Mutating a minibinder against a MarR family protein

The target is a MarR family protein from Palleronia.

Target sequence: MTDTAGLAELAELRVALHEMEGSLGLHDMTRNERDVLCAFQYAGAEKGPVSSEAAKSSDLLSSVSHATFHRSLRSLLEKGYVQLAPDHRAKHYVIPSEASPCAR

Starting minibinder sequence: SRATREGLYLLLLFERSGGSMKLTPEDAKRIYRAVAYLRASMPIPASARMLRVLRRMFLRMGLITAEEAARLRREGEEEYRREQQ

Predicted complex (target, then binder):
Amino acid sequence: MTDTAGLAELAELRVALHEMEGSLGLHDMTRNERDVLCAFQYAGAEKGPVSSEAAKSSDLLSSVSHATFHRSLRSLLEKGYVQLAPDHRAKHYVIPSEASPCAR
Amino acid sequence: SRATREGLYLLLLFERSGGSMKLTPEDAKRIYRAVAYLRASMPIPASARMLRVLRRMFLRMGLITAEEAARLRREGEEEYRREQQ
């Protein structure tokens, strides 16, 4: 890795994304929490139950530890961004239709 | 729109990978158009900077041409305007 122009561009992108999160009022969600929510949405949690294992396997979460994933998921549950699936399956979650942040 | 949501998801994957994710030209176009929509809907310095950085990056990487960037910017802006009517 010797491409310093690419590193500078990536840093600029990260700063812009951070500023966007503040402007969107996402201060009550951490970056890890937002990434977990998006992983569930991409796995189909808006259309039906998604297991925590399926969401955790997302490329978006490849660098996220097991402990961080579950801490973030618990926080999303407490905040109402996801909920346990209405069928009695443990470890399956849905995104309520009004809590779809990636819809932006 | 669904296309805009998919483009933003691809952007998050790319950024999270530290720029190492291999993007196809089609993925890059989806991302760029989605960020153009975002800039139109949320016209703040951060969104303008994001679009500027992505244009420079994707041109340098050969994933889009300058003509494509201009077209995709217009398409994203037009999508937002249509939604306001």

Every structure and change in binding described here is a computed prediction, with nothing measured in the lab.

The first step changes the binder's leucine 12 to alanine and glutamate 15 to arginine, and the variant is predicted to bind about as well as the start. Both sit in helix 1. The starting binder cannot be placed reliably on the target, so there are no old contacts to compare. In the variant, Ala12 touches the target's Leu60, while Arg15 lies against the target's Leu17 and near its Arg34, where like charges may offset the packing. The start remains the working design.

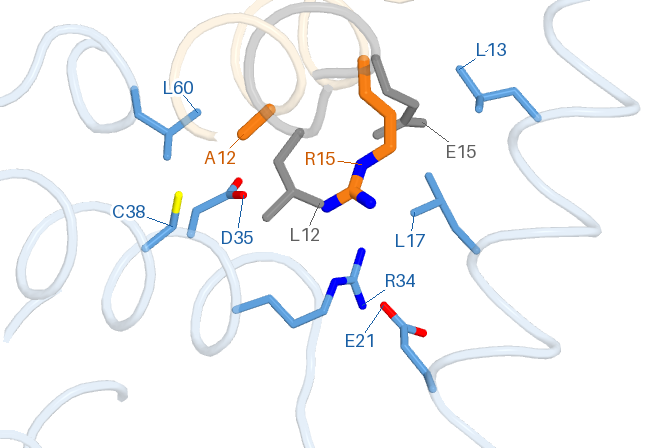
Leucine 12 to alanine and glutamate 15 to arginine near target Leu17, Arg34 and Leu60, with old side chains gray, new ones orange and target residues blue. Only one of the repeated predictions is pictured each time, with dashes for its possible hydrogen bonds; only those that persist from model to model count as bonds in the text.

With arginine 16 to leucine in helix 1 and arginine 60 to glutamate in helix 3, predicted binding weakens. Neither this variant nor the working design has a dependable position on the target, so contacts cannot explain the difference. Both mutations are dropped.

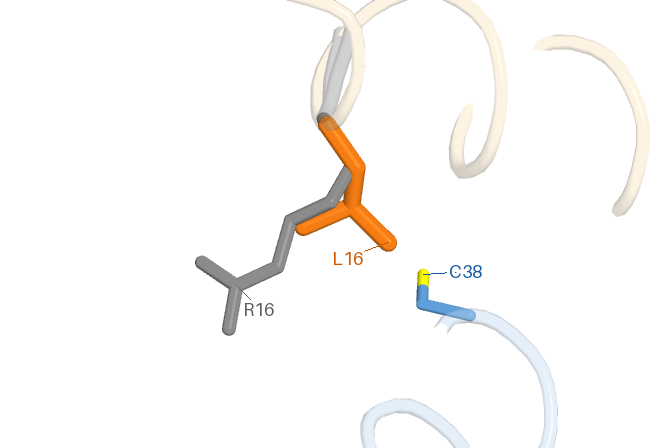
Arginine 16 to leucine near target Cys38, with the old binder overlaid on the new pose.

I'd call leucine 8 to valine plus methionine 42 to phenylalanine a predicted winner for binding. The binder now takes up a definite position, with Phe42, in a loop, resting on the target's Met20, Leu24 and Arg104. Val8, in helix 1, makes no consistent contact. An aromatic ring on a greasy patch is a plausible anchor, though the two mutations cannot be judged separately. Both enter the working design.

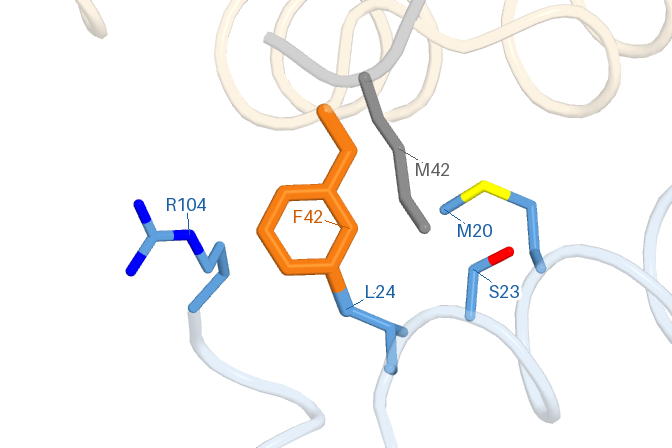
Methionine 42 to phenylalanine beside target Met20, Ser23, Leu24 and Arg104.

Change tyrosine 9 and phenylalanine 14 to isoleucine, both in helix 1, and the binder is expected to end up far weaker. Tyr9 had packed against the target's Tyr42 and Leu60 and hydrogen-bonded to its Ser58 and Asp59 backbone, while Phe14 only grazed the target's Met1. The variant has no clear placement. Isoleucine offers neither tyrosine's ring nor its hydroxyl, which may be the greater loss. Neither mutation is kept.

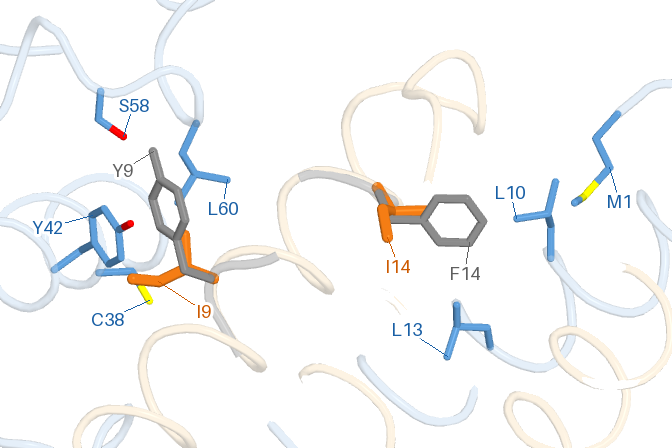
Tyrosine 9 and phenylalanine 14 to isoleucine, overlaid on the earlier pose near target Met1, Tyr42, Ser58 and Leu60.

If you mutate leucine 54 to asparagine and methionine 61 to arginine in helix 3, predicted binding goes up. Leu54 had packed on the target's Leu13, which Asn54 merely brushes. Position 61 trades contact with the target's Met1 for a salt bridge to its Glu9, a charge pairing that may help. Elsewhere, the binder's Phe14 and Glu15 settle onto target Leu13 as its Met50 lets go, and its Arg49 meets target Glu19. Both mutations carry forward.

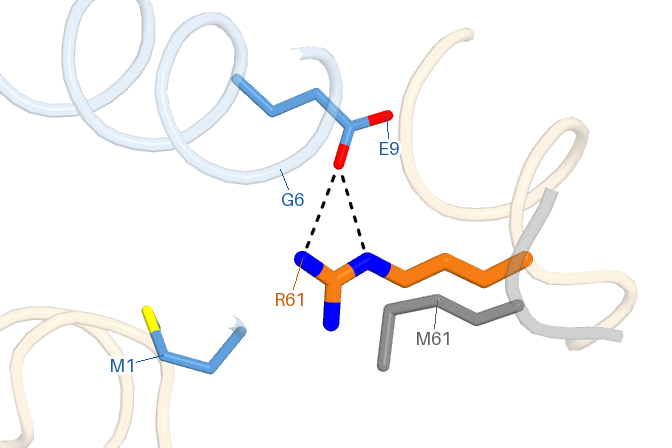
Methionine 61 to arginine beside target Met1, Gly6 and Glu9.

Leucine 13 to valine, alone in helix 1, gives a binder modelled to hold the target more tightly. Valine touches the same target residues as leucine, Asp59 and Leu60. Nearby, the binder's Leu12 loses contact with target Cys38, and its Glu15 loses a backbone hydrogen bond with target Arg14. The contacts don't explain the gain, though a shorter side chain may fit more comfortably. Val13 joins the working design.

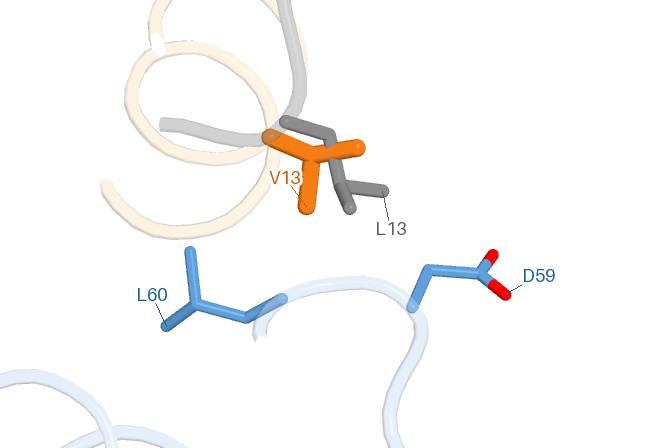
Leucine 13 to valine beside target Asp59 and Leu60.

With arginine 16 to leucine and isoleucine 44 to threonine, computed binding weakens sharply. Arg16 had a salt bridge to the target's Asp35 but also lay against its positively charged Arg31. Leu16 instead packs on target Asp35, Cys38 and Leu60. In the loop, Thr44 gives up isoleucine's faint touch on target Met20 and Ser23. The binder also shifts, and its Tyr9 loses target Tyr42 and Ser58, which could contribute to the drop. The working design is unchanged.

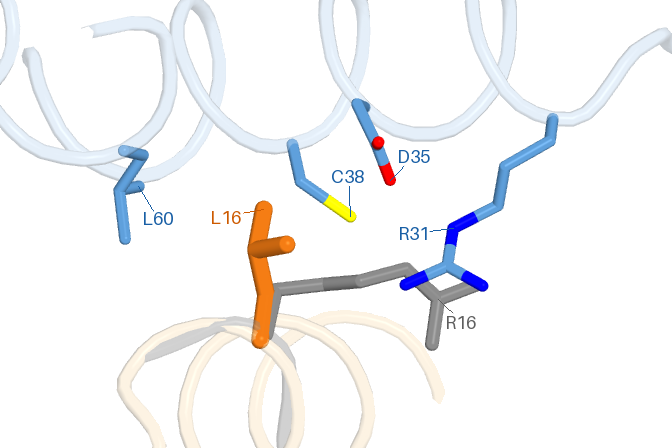
Arginine 16 to leucine near target Arg31, Asp35, Cys38 and Leu60, with the old binder overlaid on the new pose.

I'd call tyrosine 9 to phenylalanine plus arginine 16 to leucine a win for predicted binding. Lacking a hydroxyl, Phe9 leaves tyrosine's hydrogen bonds behind and lies against the target's Leu37, Gln41, Glu46 and Pro101. Leu16 sheds both the salt bridge and the like-charge contact, packing on target Asp35 and Leu60. The binder moves, bringing its Arg5 to target Pro96 and Ser97 and its Val8 to target Leu24. Since Leu16 also appeared in two losing pairs, its value seems to depend on its company. Both mutations are kept.

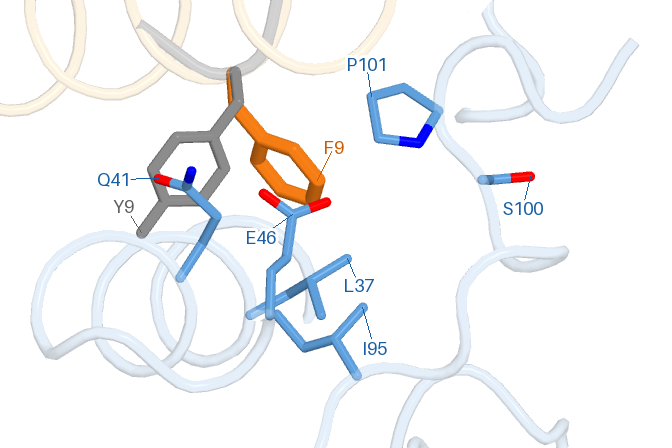
Tyrosine 9 to phenylalanine near target Leu37, Gln41, Glu46 and Pro101, with the old binder overlaid on the new pose.

Switch arginine 49 to leucine in helix 3 and the binder ends up much weaker in the prediction. Arg49 had packed on the target's Ala16 and Glu19, forming a salt bridge with the latter, and with leucine the binder finds no reliable position. This step isolates one mutation, and suggests that a hydrophobic side chain cannot stand in for arginine's reach and charge here. Arg49 stays.

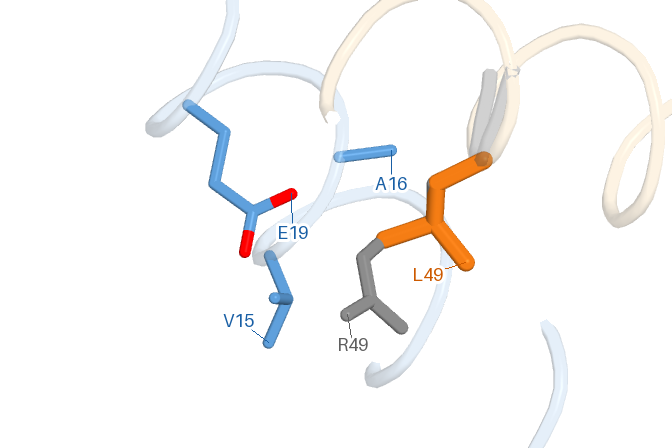
Arginine 49 to leucine, overlaid on the earlier pose near target Val15, Ala16 and Glu19.

If you change phenylalanine 14 to proline and asparagine 54 to glutamine, expected binding goes down steeply. Position 14 moves from the target's Leu13 to its Arg14 and Leu17, while Gln54 meets that same Leu13 more fully than asparagine did. The binder shifts, and its Arg5 loses the hydrogen bond to target Pro96. Proline lacks the backbone hydrogen that helices rely on, so strain in helix 1 is a reasonable suspect. Both are discarded.

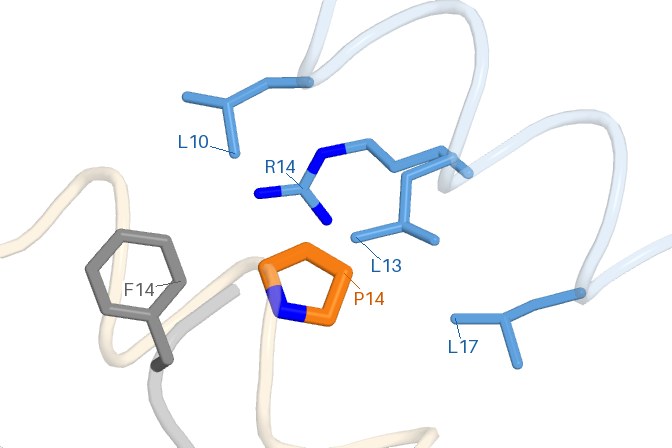
Phenylalanine 14 to proline near target Leu13, Arg14 and Leu17, with the old binder overlaid on the new pose.

Leucine 11 to lysine with leucine 38 to alanine is predicted to bind far more loosely. Leu11, in helix 1, had covered the target's Leu13, and Leu38, in helix 2, its Met20 and Leu24. The variant's placement is uncertain. Adding charge at one hydrophobic contact and shrinking another probably undermines the packing, so the working design's two leucines look better suited, and they stay.

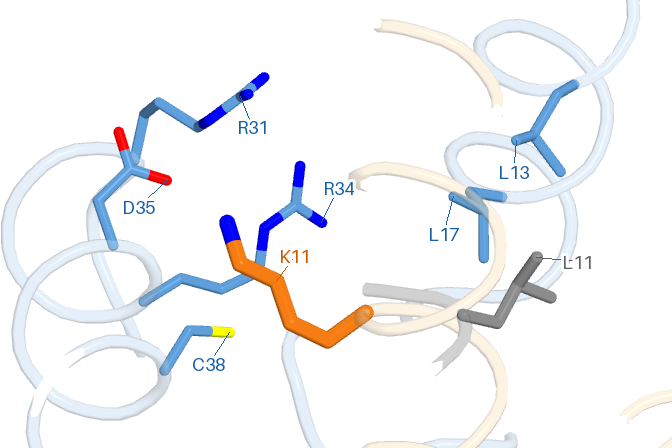
Leucine 11 to lysine, overlaid on the earlier pose near target Leu13, Leu17, Arg31 and Arg34.

With phenylalanine 9 to leucine and valine 13 to phenylalanine, modelled binding weakens greatly. Phe9 had occupied the site around target Leu37 and Pro101, and Val13 had nestled against target Cys38, Tyr42 and Leu60. No convincing arrangement survives. Leucine may fill the first site poorly, phenylalanine may crowd the second, or both. Neither is adopted.

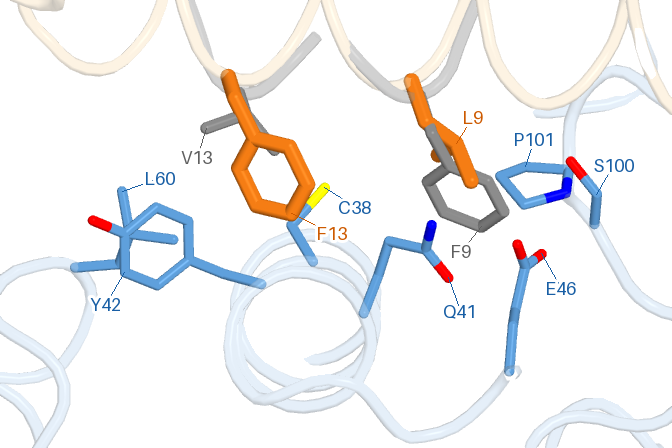
Phenylalanine 9 to leucine and valine 13 to phenylalanine near target Cys38, Tyr42, Leu60 and Pro101.

I'd call arginine 49 to histidine plus valine 53 to isoleucine a heavy loss for predicted binding. Yet these helix 3 contacts change little. His49 still touches the target's Ala16, with a hydrogen bond to its Glu19 replacing the salt bridge, and Ile53 keeps valine's target partners, Glu12 and Leu13. The binder's Arg5 also loses its bond to target Pro96. The missing charge would fit the result for leucine at 49, but the contacts only partly explain so large a drop. Both are rejected.

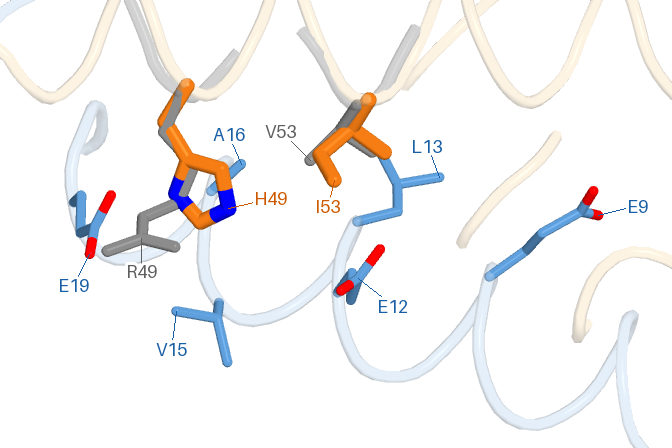
Arginine 49 to histidine and valine 53 to isoleucine near target Glu12, Leu13, Ala16 and Glu19.

Mutate phenylalanine 9 to valine and arginine 56 to glutamate, and the binder is computed to be far weaker. It no longer has a well-defined place on the target. Valine is much smaller than the ring that lay on target Leu37 and Pro101. Arg56, in helix 3, had formed a salt bridge with target Glu12, which would likely repel a glutamate. Either could be responsible, and neither carries forward.

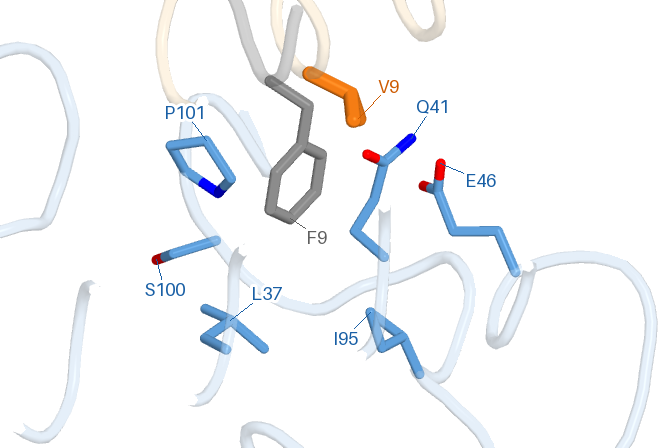
Phenylalanine 9 to valine, overlaid on the earlier pose near target Leu37, Gln41, Glu46 and Pro101.

If you change valine 13 to isoleucine and alanine 46 to methionine, predicted binding goes down. Ile13 keeps valine's contacts with target Cys38, Tyr42 and Leu60. Met46, in helix 3, retains target Glu19 and Met20 and adds target Ala16. Meanwhile the binder's Arg49 stops packing on that Ala16 and Glu19, so methionine may be crowding out a useful neighbor. The working design stands.

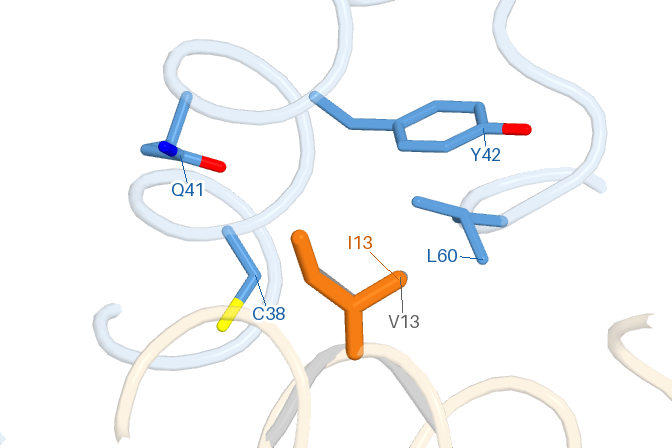
Valine 13 to isoleucine beside target Cys38, Gln41, Tyr42 and Leu60.

For the variant returning leucine 16 to arginine and phenylalanine 42 to methionine, the modelled interface binds far worse. Arg16 exchanges leucine's packing on target Asp35 and Leu60 for the old salt bridge to Asp35, again beside the target's Arg31. Met42 touches target Met20 and Leu24, whereas Phe42 had come to rest on target Ser23. The binder shifts, pulling its Arg5 off target Pro96 and Ser97, which may outweigh the regained contacts. Neither reversal is kept.

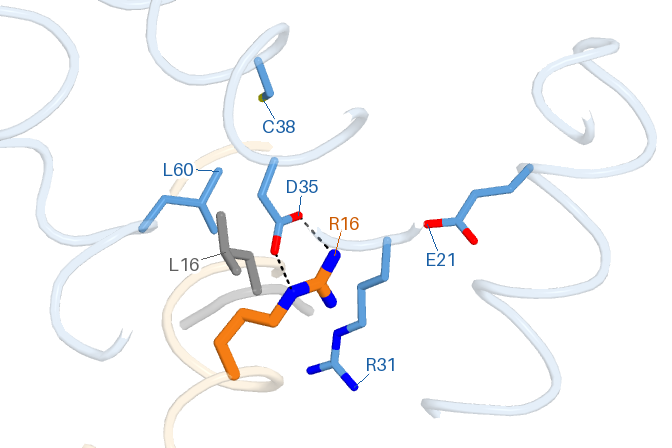
Leucine 16 to arginine near target Arg31, Asp35, Cys38 and Leu60.

Arginine 5 to leucine with methionine 57 to glutamate is expected to bind much more loosely. Arg5, in helix 1, had a salt bridge to the target's Glu46 and hydrogen bonds to the backbone of its Pro96, Ser97 and Ala99, bonds a leucine side chain cannot make. Met57, in helix 3, had lain against target Glu9, an unpromising neighbor for another glutamate. The variant cannot be positioned with confidence, and both mutations are dropped.

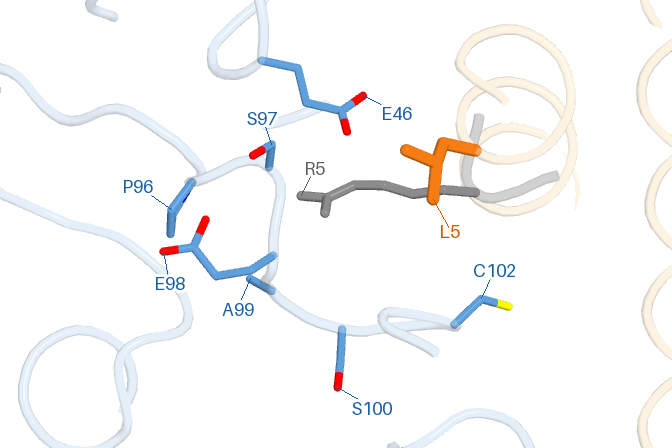
Arginine 5 to leucine, overlaid on the earlier pose near target Glu46, Pro96, Ser97 and Ala99.

The best design overall is the working design from the eighth step, carrying Val8, Phe9, Val13, Leu16, Phe42, Asn54 and Arg61. It is predicted to bind far better than the start, through a confidently modelled interface.

Final sequence: SRATREGVFLLLVFELSGGSMKLTPEDAKRIYRAVAYLRASFPIPASARMLRVNRRMFLRRGLITAEEAARLRREGEEEYRREQQ

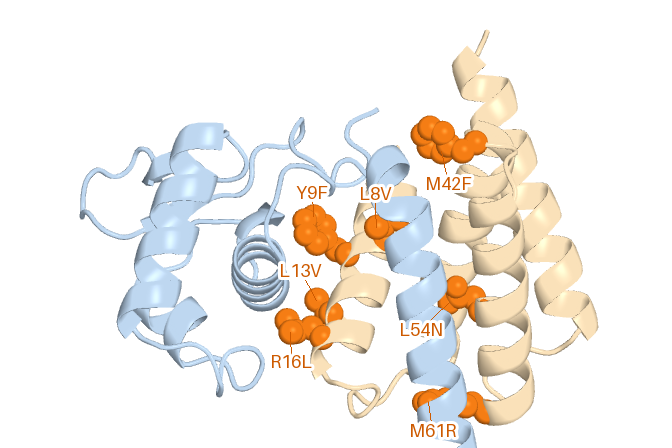
The final complex, with the target pale blue, the binder pale orange and side chains that differ from the start as orange spheres.

Against this target, the predictions favor a hydrophobic center bordered by well-placed arginines. On binder helix 1, they favor an aromatic ring at 9, a compact valine at 13 and, in company with Phe9, leucine at 16. The binder's Leu11, Leu12, Phe14, Leu38 and Met50 cover the target's greasy stretch of Leu13, Leu17, Met20 and Leu24, with the binder's Phe42 at its edge. Around that center, binder Arg5 engages target Glu46 and the backbone near Pro96, and binder Glu15 pairs with target Arg14 and Arg31. Helix 3 answers the target's acidic residues: Arg49 meets target Glu19, Arg56 meets target Glu12, and Arg60 and Arg61 meet target Glu9.

The predictions disfavor removing those arginines, placing glutamate opposite the acidic residues, aliphatic side chains at 9, lysine at 11, proline at 14, and extra bulk at 13 or 46. Only valine over leucine at 13 and arginine over leucine at 49 rest on single mutations. The other preferences are inferred from paired changes and modelled contacts, and deserve more caution.